# Tuning a minibinder against ribosome-binding factor A

The target was ribosome-binding factor A from Candidatus Cloacimonadota.

Target sequence: MLNSFHYLRTTEEIKKQVSKIVGQQLADPRIGFVTISRVSLSKDMKFAKIFITILDDTKREDSLFRLNNATGYIRRLLAKKIRLRETPKLQFFWENKTEQ

Starting binder: SEEELLEALRKVLEEFFEMYQEVVENPSEEKMRELRERLKAYIEFLRRLLKGNLSPFTKAQIRFDKKYAKSFLEEVEERMEEEQ

The two are predicted to dock like this:
Amino acid sequence: MLNSFHYLRTTEEIKKQVSKIVGQQLADPRIGFVTISRVSLSKDMKFAKIFITILDDTKREDSLFRLNNATGYIRRLLAKKIRLRETPKLQFFWENKTEQ
Amino acid sequence: SEEELLEALRKVLEEFFEMYQEVVENPSEEKMRELRERLKAYIEFLRRLLKGNLSPFTKAQIRFDKKYAKSFLEEVEERMEEEQ
Repeated sequence: MLNSFHYLRTTEEIKKQVSKIVGQQLADPRIGFVTISRVSLSKDMKFAKIFITILDDTKREDSLFRLNNATGYIRRLLAKKIRLRETPKLQFFWENKTEQ
Repeated sequence: SEEELLEALRKVLEEFFEMYQEVVENPSEEKMRELRERLKAYIEFLRRLLKGNLSPFTKAQIRFDKKYAKSFLEEVEERMEEEQ
């Protein structure tokens, strides 16, 4: 029970901080207007899937590429904001199941 | 098409995340070995794809997937050593 509260709180904090980093601290105009819809964190907190949506569909692939190219930088910024033994390794995914 | 390839590869990586989650929640030497071998095979498959004739964008996405899959493999191998 207590581990579940810690896990959920950590997941919400990652979502909050990644949203700020992507929206405020990245200065890449090729990234469209992206929203973090949810975060899936492994139970050991070592891996996180960051699910995103975007307003402008024409920017989907380029935005995803740019965000995944920046995961190391985003992870380093995240490490300054959260108190975990190890900051999870990130990858960004579209919230939608299919991109066909 | 390359878009269909990238989508298929993303689904495979999502499956590895779910398998990893199972290993974390219910550790089993059998499940860890299975995940390790599947990750090794997938990483080799991605390595072979990178040698093919694909656009620079597609290759970059495959490299991101490979790096992330290698991180799962490293963690699985570390867990197997700790449980020895």

All structures and binding outcomes here were computed, and none was measured in an experiment.

## The target's strands and neighboring loop

The first mutant was Val24Tyr/Glu25Asp/Tyr68Leu. On the binder's first helix, Val24 and Glu25 touched the target's Lys43, with Val24 also reaching Asp44. On its third helix, Tyr68 lay against the target's Phe47, Lys89, Leu90 and Gln91 and hydrogen-bonded to the backbone of Ala48 and Lys89. The set was expected to hurt binding badly, and the starting design remained the reference. No reliable complex emerged. Losing such a well-connected ring is a plausible cause, though the other mutations may share the blame.

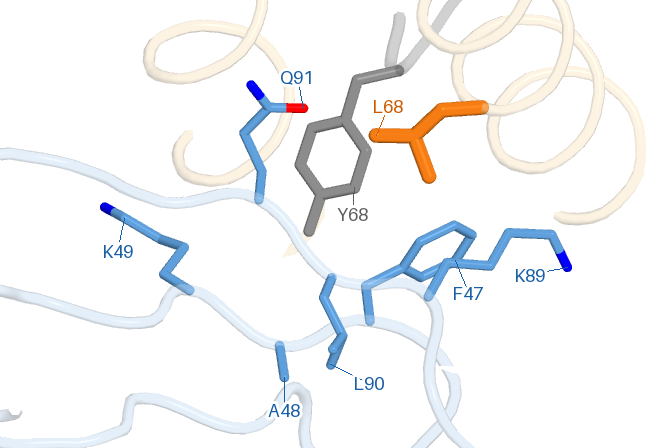
Tyr68Leu near the target's Phe47, Ala48, Lys89 and Gln91, with the old side chain gray, the new one orange and target residues blue. Only one of the repeated predictions is pictured each time, with dashes for its possible hydrogen bonds; only those that persist from model to model count as bonds in the text.

Arg10Glu/Phe64Gly/Tyr68Phe changed the same tyrosine, along with Arg10, which rested on the target's Phe93, and Phe64, which covered its Phe65, Asn68 and Asn69. This was expected to hurt and was dropped. Glu10 and Phe68 kept their packing, but the tyrosine's hydrogen bonds vanished, as did one from binder Asp65 to target Gln91. Gly64 made no lasting contact and may also have loosened its helix.

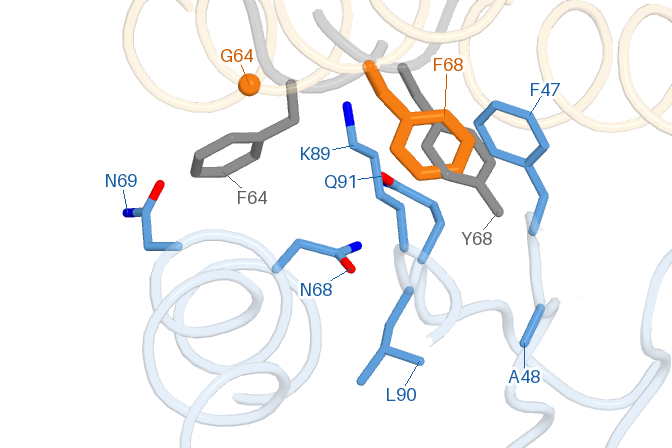
Tyr68Phe and Phe64Gly with the target's Phe47, Asn68, Asn69 and Gln91.

Next came Glu14Ile/Gln21Ser. Glu14 sat on the target's Phe93, while Gln21 touched its Ser42 and hydrogen-bonded to the Lys43 backbone. The pair was expected to help greatly and became the reference. Ser21 preserved the glutamine's contacts, and Ile14 reached the target's Lys49 as well as Phe93. A hydrocarbon side chain probably suits that aromatic surface better than a carboxylate, although neither mutation was tried alone.

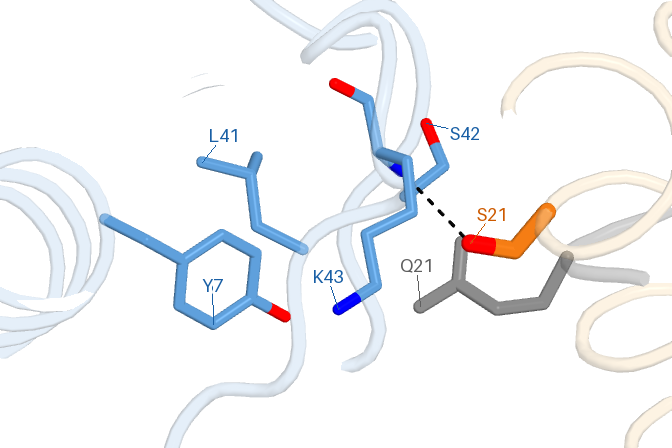
Gln21Ser beside the target's Leu41, Ser42 and Lys43.

Phe72Met/Arg79Tyr replaced a ring that packed against the target's Phe47 and an arginine that formed a salt bridge with its Asp44. The pair was expected to hurt severely, and the reference stood. With no trustworthy pose, the cause is uncertain, but tyrosine cannot supply the positive charge that paired with Asp44.

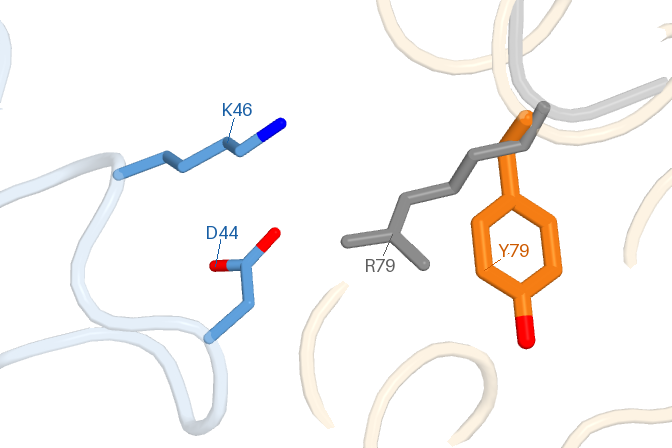
Arg79Tyr, overlaid on the reference pose, with the target's Asp44 and Lys46.

## The target's helix

Phe57Leu/Ala60Gly trimmed third-helix residues that both touched the target's Phe65, with Phe57 also meeting its Glu61. This was expected to help, so it was carried forward. Leu57 kept both partners, Gly60 only grazed Phe65, and binder Gln61 now reached target Leu64. Smaller side chains may have let the helices settle closer together.

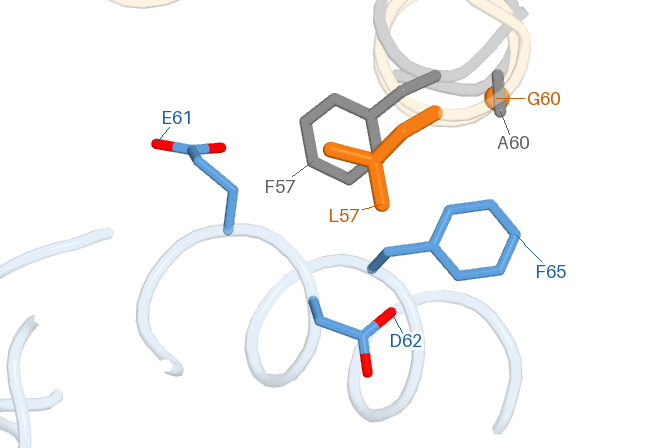
Phe57Leu and Ala60Gly facing the target's Glu61, Asp62 and Phe65.

In Glu3Arg/Gln61Leu/Phe64Asn, the outgoing Glu3 sat near a like charge, the target's Glu61. Binder Gln61 hydrogen-bonded to that residue's backbone and touched the target's Leu64 and Phe65, while Phe64 covered Phe65, Asn68 and Asn69. Together the mutations were expected to help, giving a new reference.

Arg3 formed salt bridges with the target's Asp57 and Glu61, despite lying near its Arg60. Leu61 packed against target Glu61, Leu64 and Phe65, and Asn64 hydrogen-bonded to Asn69. Binder Glu7 also gained a hydrogen bond to target Asn96, while binder Arg10 engaged the Trp94 backbone and Glu99. Each new side chain seems well matched to its surroundings, so the credit cannot be divided.

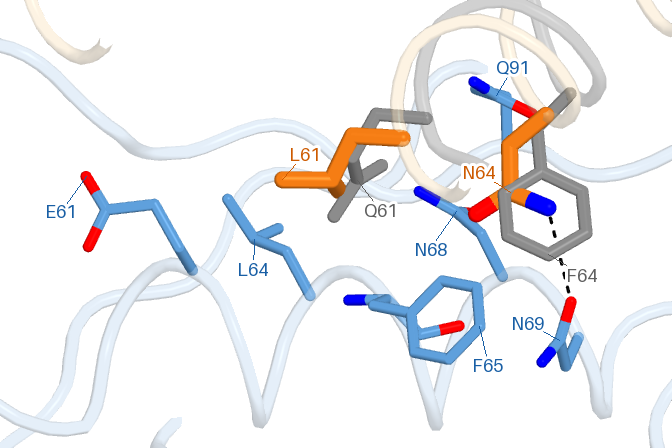
Phe64Asn and Gln61Leu against the target's Glu61, Leu64, Phe65, Asn68 and Asn69.

## Around the target's Phe47 and Phe93

Ser71Asp/Phe72Leu altered neighbors that both leaned on the target's Phe47. It was expected to make little difference and was not kept. Both retained that contact, and Asp71 added a salt bridge to the target's Lys89, but binder Tyr68 lost its hydrogen bond to the Lys89 backbone. Gain and loss may have cancelled.

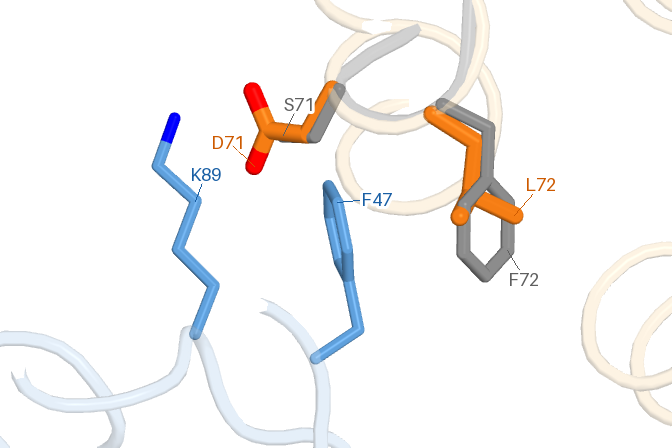
Ser71Asp and Phe72Leu with the target's Phe47 and Lys89.

Ile14Val/Val24Ile/Glu25Ile followed. In this reference, Ile14 packed on the target's Phe51 and Phe93, Val24 on its Asp44, and Glu25 on its Lys43. The combination was expected to hurt a great deal and was discarded. The binder had no dependable placement. Valine may be too short for the aromatic patch, and isoleucine at 25 removed a negative charge beside a lysine.

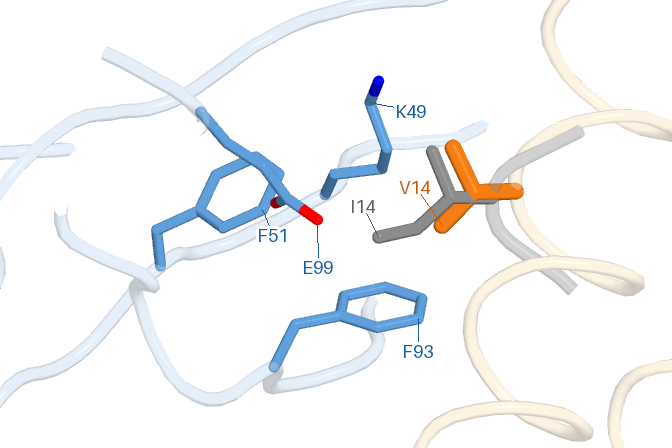
Ile14Val, overlaid on the reference pose, near the target's Lys49, Phe51 and Phe93.

## Both faces of the site: helix and strands

Leu57Arg/Asn64Asp put charges where Leu57 had touched the target's Glu61, Asp62 and Phe65, and where Asn64 had met its Asn68 and Asn69. These were expected to hurt considerably, leaving the reference unchanged. Arg57 gained a salt bridge to Glu61 but left Asp62 and Phe65, and Asp64 lost the hydrogen bond to Asn69. Binder Arg3, Glu7 and Arg10 also lost polar contacts. The new charge pair apparently could not pay for all this.

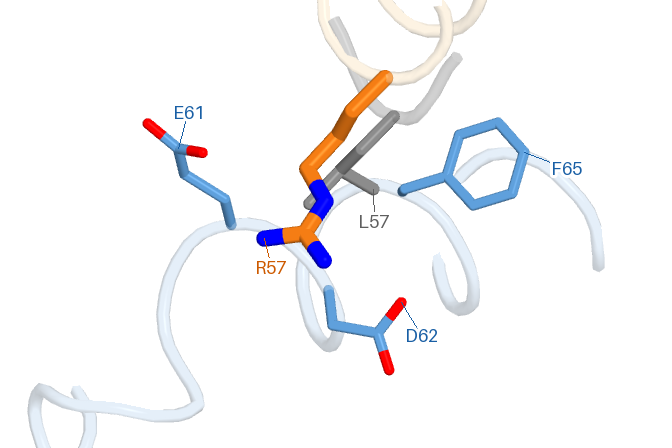
Leu57Arg beside the target's Glu61, Asp62 and Phe65.

Lys11Arg/Tyr68Phe/Ser71Asp involved a lysine that merely brushed the target's Glu99, the tyrosine bonded to its strand backbone, and the serine on its Phe47. It was expected neither to help nor to hurt appreciably, and the reference stayed. Arg11 found no stable partner, Phe68 kept the packing without the hydrogen bonds, and Asp71 again paired with target Lys89. The ring may matter more than the hydroxyl, unless that salt bridge masked a loss.

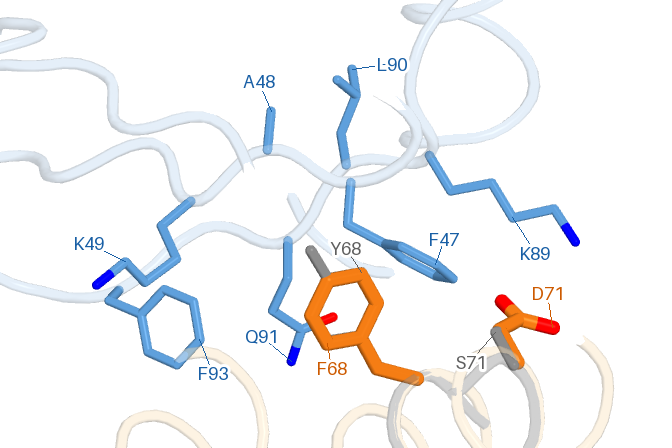
Tyr68Phe and Ser71Asp among the target's Phe47, Ala48, Lys89 and Gln91.

Tyr68His/Glu74Tyr placed a different ring at the tyrosine's strand site and replaced a glutamate that scarcely reached the target's Lys89. The pair was expected to hurt sharply and was set aside. His68 packed and hydrogen-bonded only with target Gln91, while Tyr74 held no contact. Histidine is probably too small and polar to span the surface that tyrosine and phenylalanine covered.

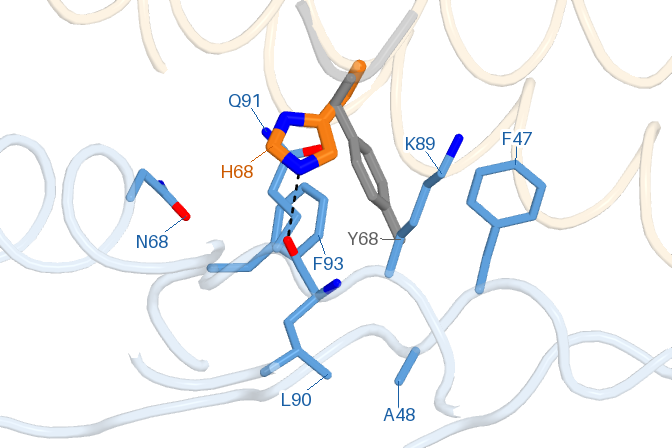
Tyr68His with the target's Phe47, Lys89, Leu90 and Gln91.

## The binder's first helix and the start of its third

Arg3Tyr/Arg10Trp exchanged the arginine paired with the target's Asp57 and Glu61 and the one bonded to its Glu99 and Trp94 backbone. This was expected to hurt heavily and was not adopted. Tyr3 rested on target Glu61 and Trp10 on Leu64, Phe93 and Trp94, but the salt bridges were gone, and binder Ser21 lost its hold on the target's loop. Aromatic packing seems a poor substitute for charge near these acidic residues.

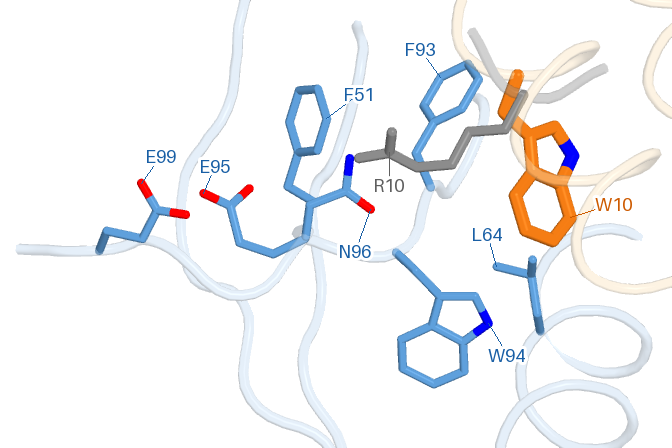
Arg10Trp near the target's Leu64, Phe93, Trp94 and Glu99.

Leu57Tyr/Ser71Ile enlarged the residues facing the target's Phe65 and Phe47, respectively. The mutant was expected to hurt markedly, so the reference held. No convincing pose was found. Crowding is possible, but phenylalanine had fitted at 57 earlier, and the contacts do not settle the cause.

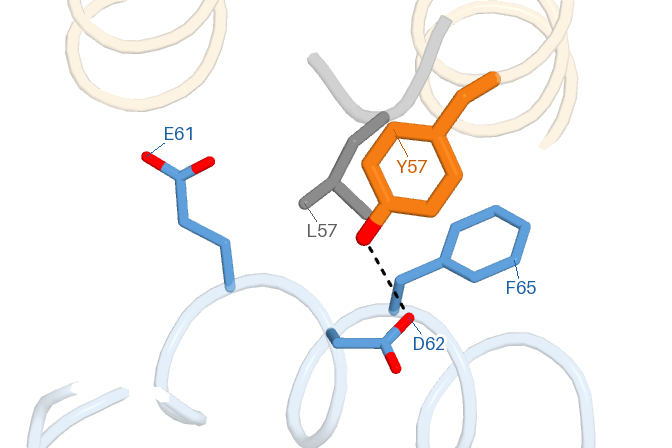
Leu57Tyr with the target's Glu61, Asp62 and Phe65.

Ile14Gln/Glu18Pro/Glu25Lys changed the isoleucine on the target's Phe51 and Phe93, a glutamate salt-bridged to its Lys49, and the glutamate beside its Lys43. Expected to hurt substantially, it was left behind. The complex could not be modelled with confidence, and each mutation is suspect: glutamine is polar, proline disrupts helices, and lysine could repel Lys43.

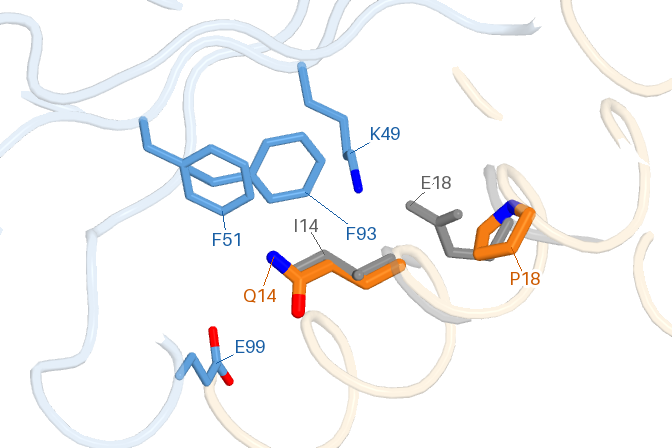
Ile14Gln and Glu18Pro, overlaid on the reference pose, near the target's Lys49, Phe51 and Phe93.

Ile14Lys/Asn64Ala/Asp65Ser altered that isoleucine together with the residues hydrogen-bonded to the target's Asn69 and Gln91. It was expected to hurt badly and did not replace the reference. Again the pose was unreliable. A charge on the aromatic patch and shortened hydrogen-bonding side chains could each have contributed.

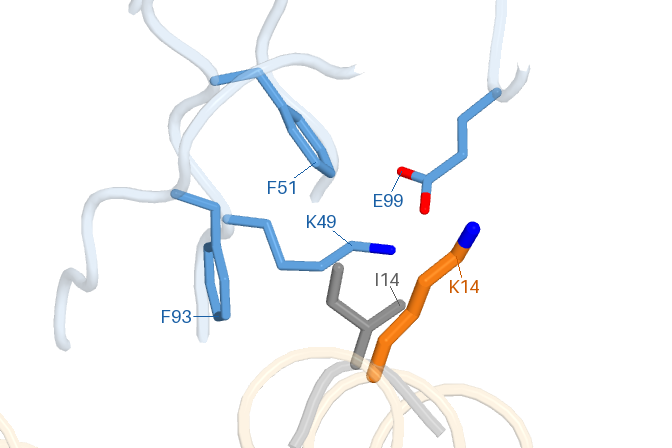
Ile14Lys, overlaid on the reference pose, by the target's Lys49, Phe51 and Phe93.

Lys11Arg/Leu57Lys revisited the lysine at the fringe of the target's Glu99 and the leucine on its Glu61, Asp62 and Phe65. The pair was expected to hurt and was not retained. Arg11 stayed unengaged, while Lys57 formed a salt bridge with Asp62 but left Phe65. Binder Arg3, Glu7 and Arg10 lost polar contacts, as they had with Arg57. Since Lys11Arg had appeared in a neutral mutant, Lys57 is the likelier cause.

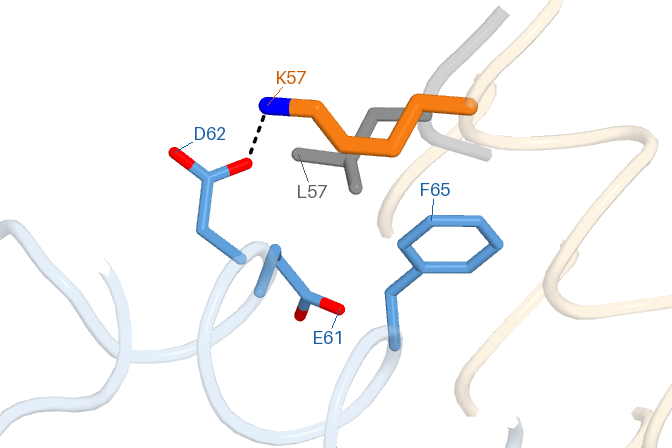
Leu57Lys facing the target's Glu61, Asp62 and Phe65.

## What the target wants

The best design combined Glu14Ile/Gln21Ser, Phe57Leu/Ala60Gly and Glu3Arg/Gln61Leu/Phe64Asn. It had a confidently modelled interface and was predicted to bind far better than the start.

Final binder: SERELLEALRKVLIEFFEMYSEVVENPSEEKMRELRERLKAYIEFLRRLLKGNLSPLTKGLIRNDKKYAKSFLEEVEERMEEEQ

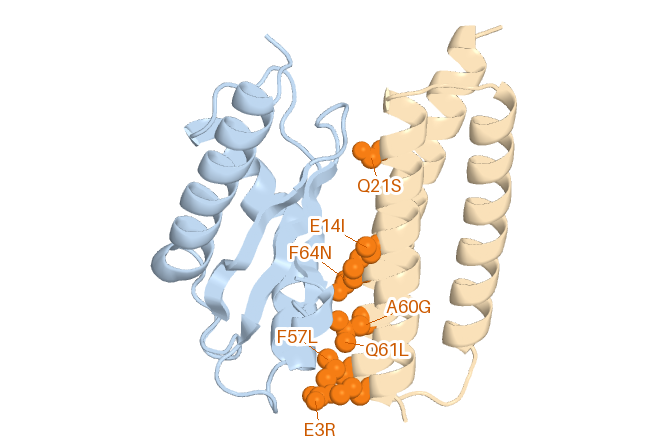
The whole final complex, with the target pale blue, the binder pale orange and side chains that differ from the start as orange spheres.

The predictions favor hydrophobic packing bordered by matched polar groups, though mutations always came in sets, so single-position preferences are inferences. On the binder, they favor isoleucine at 14 against the target's Phe51 and Phe93, leucines at 57 and 61 against its Phe65, and tyrosine or perhaps phenylalanine at 68 across its strands. Binder Phe17 and Tyr20, never varied, also covered the target's Phe47.

Around that core, they favor binder arginines at 3, 10 and 79 facing acidic target residues, glutamates at 18 and 25 near target lysines, and hydrogen-bonding Ser21, Asn64 and Asp65. They argue against shorter or polar residues at 14, leucine or histidine at 68, proline in the first helix, aromatics in place of those arginines, and a positive charge at 57, where a new salt bridge came at the expense of packing on the target's Phe65.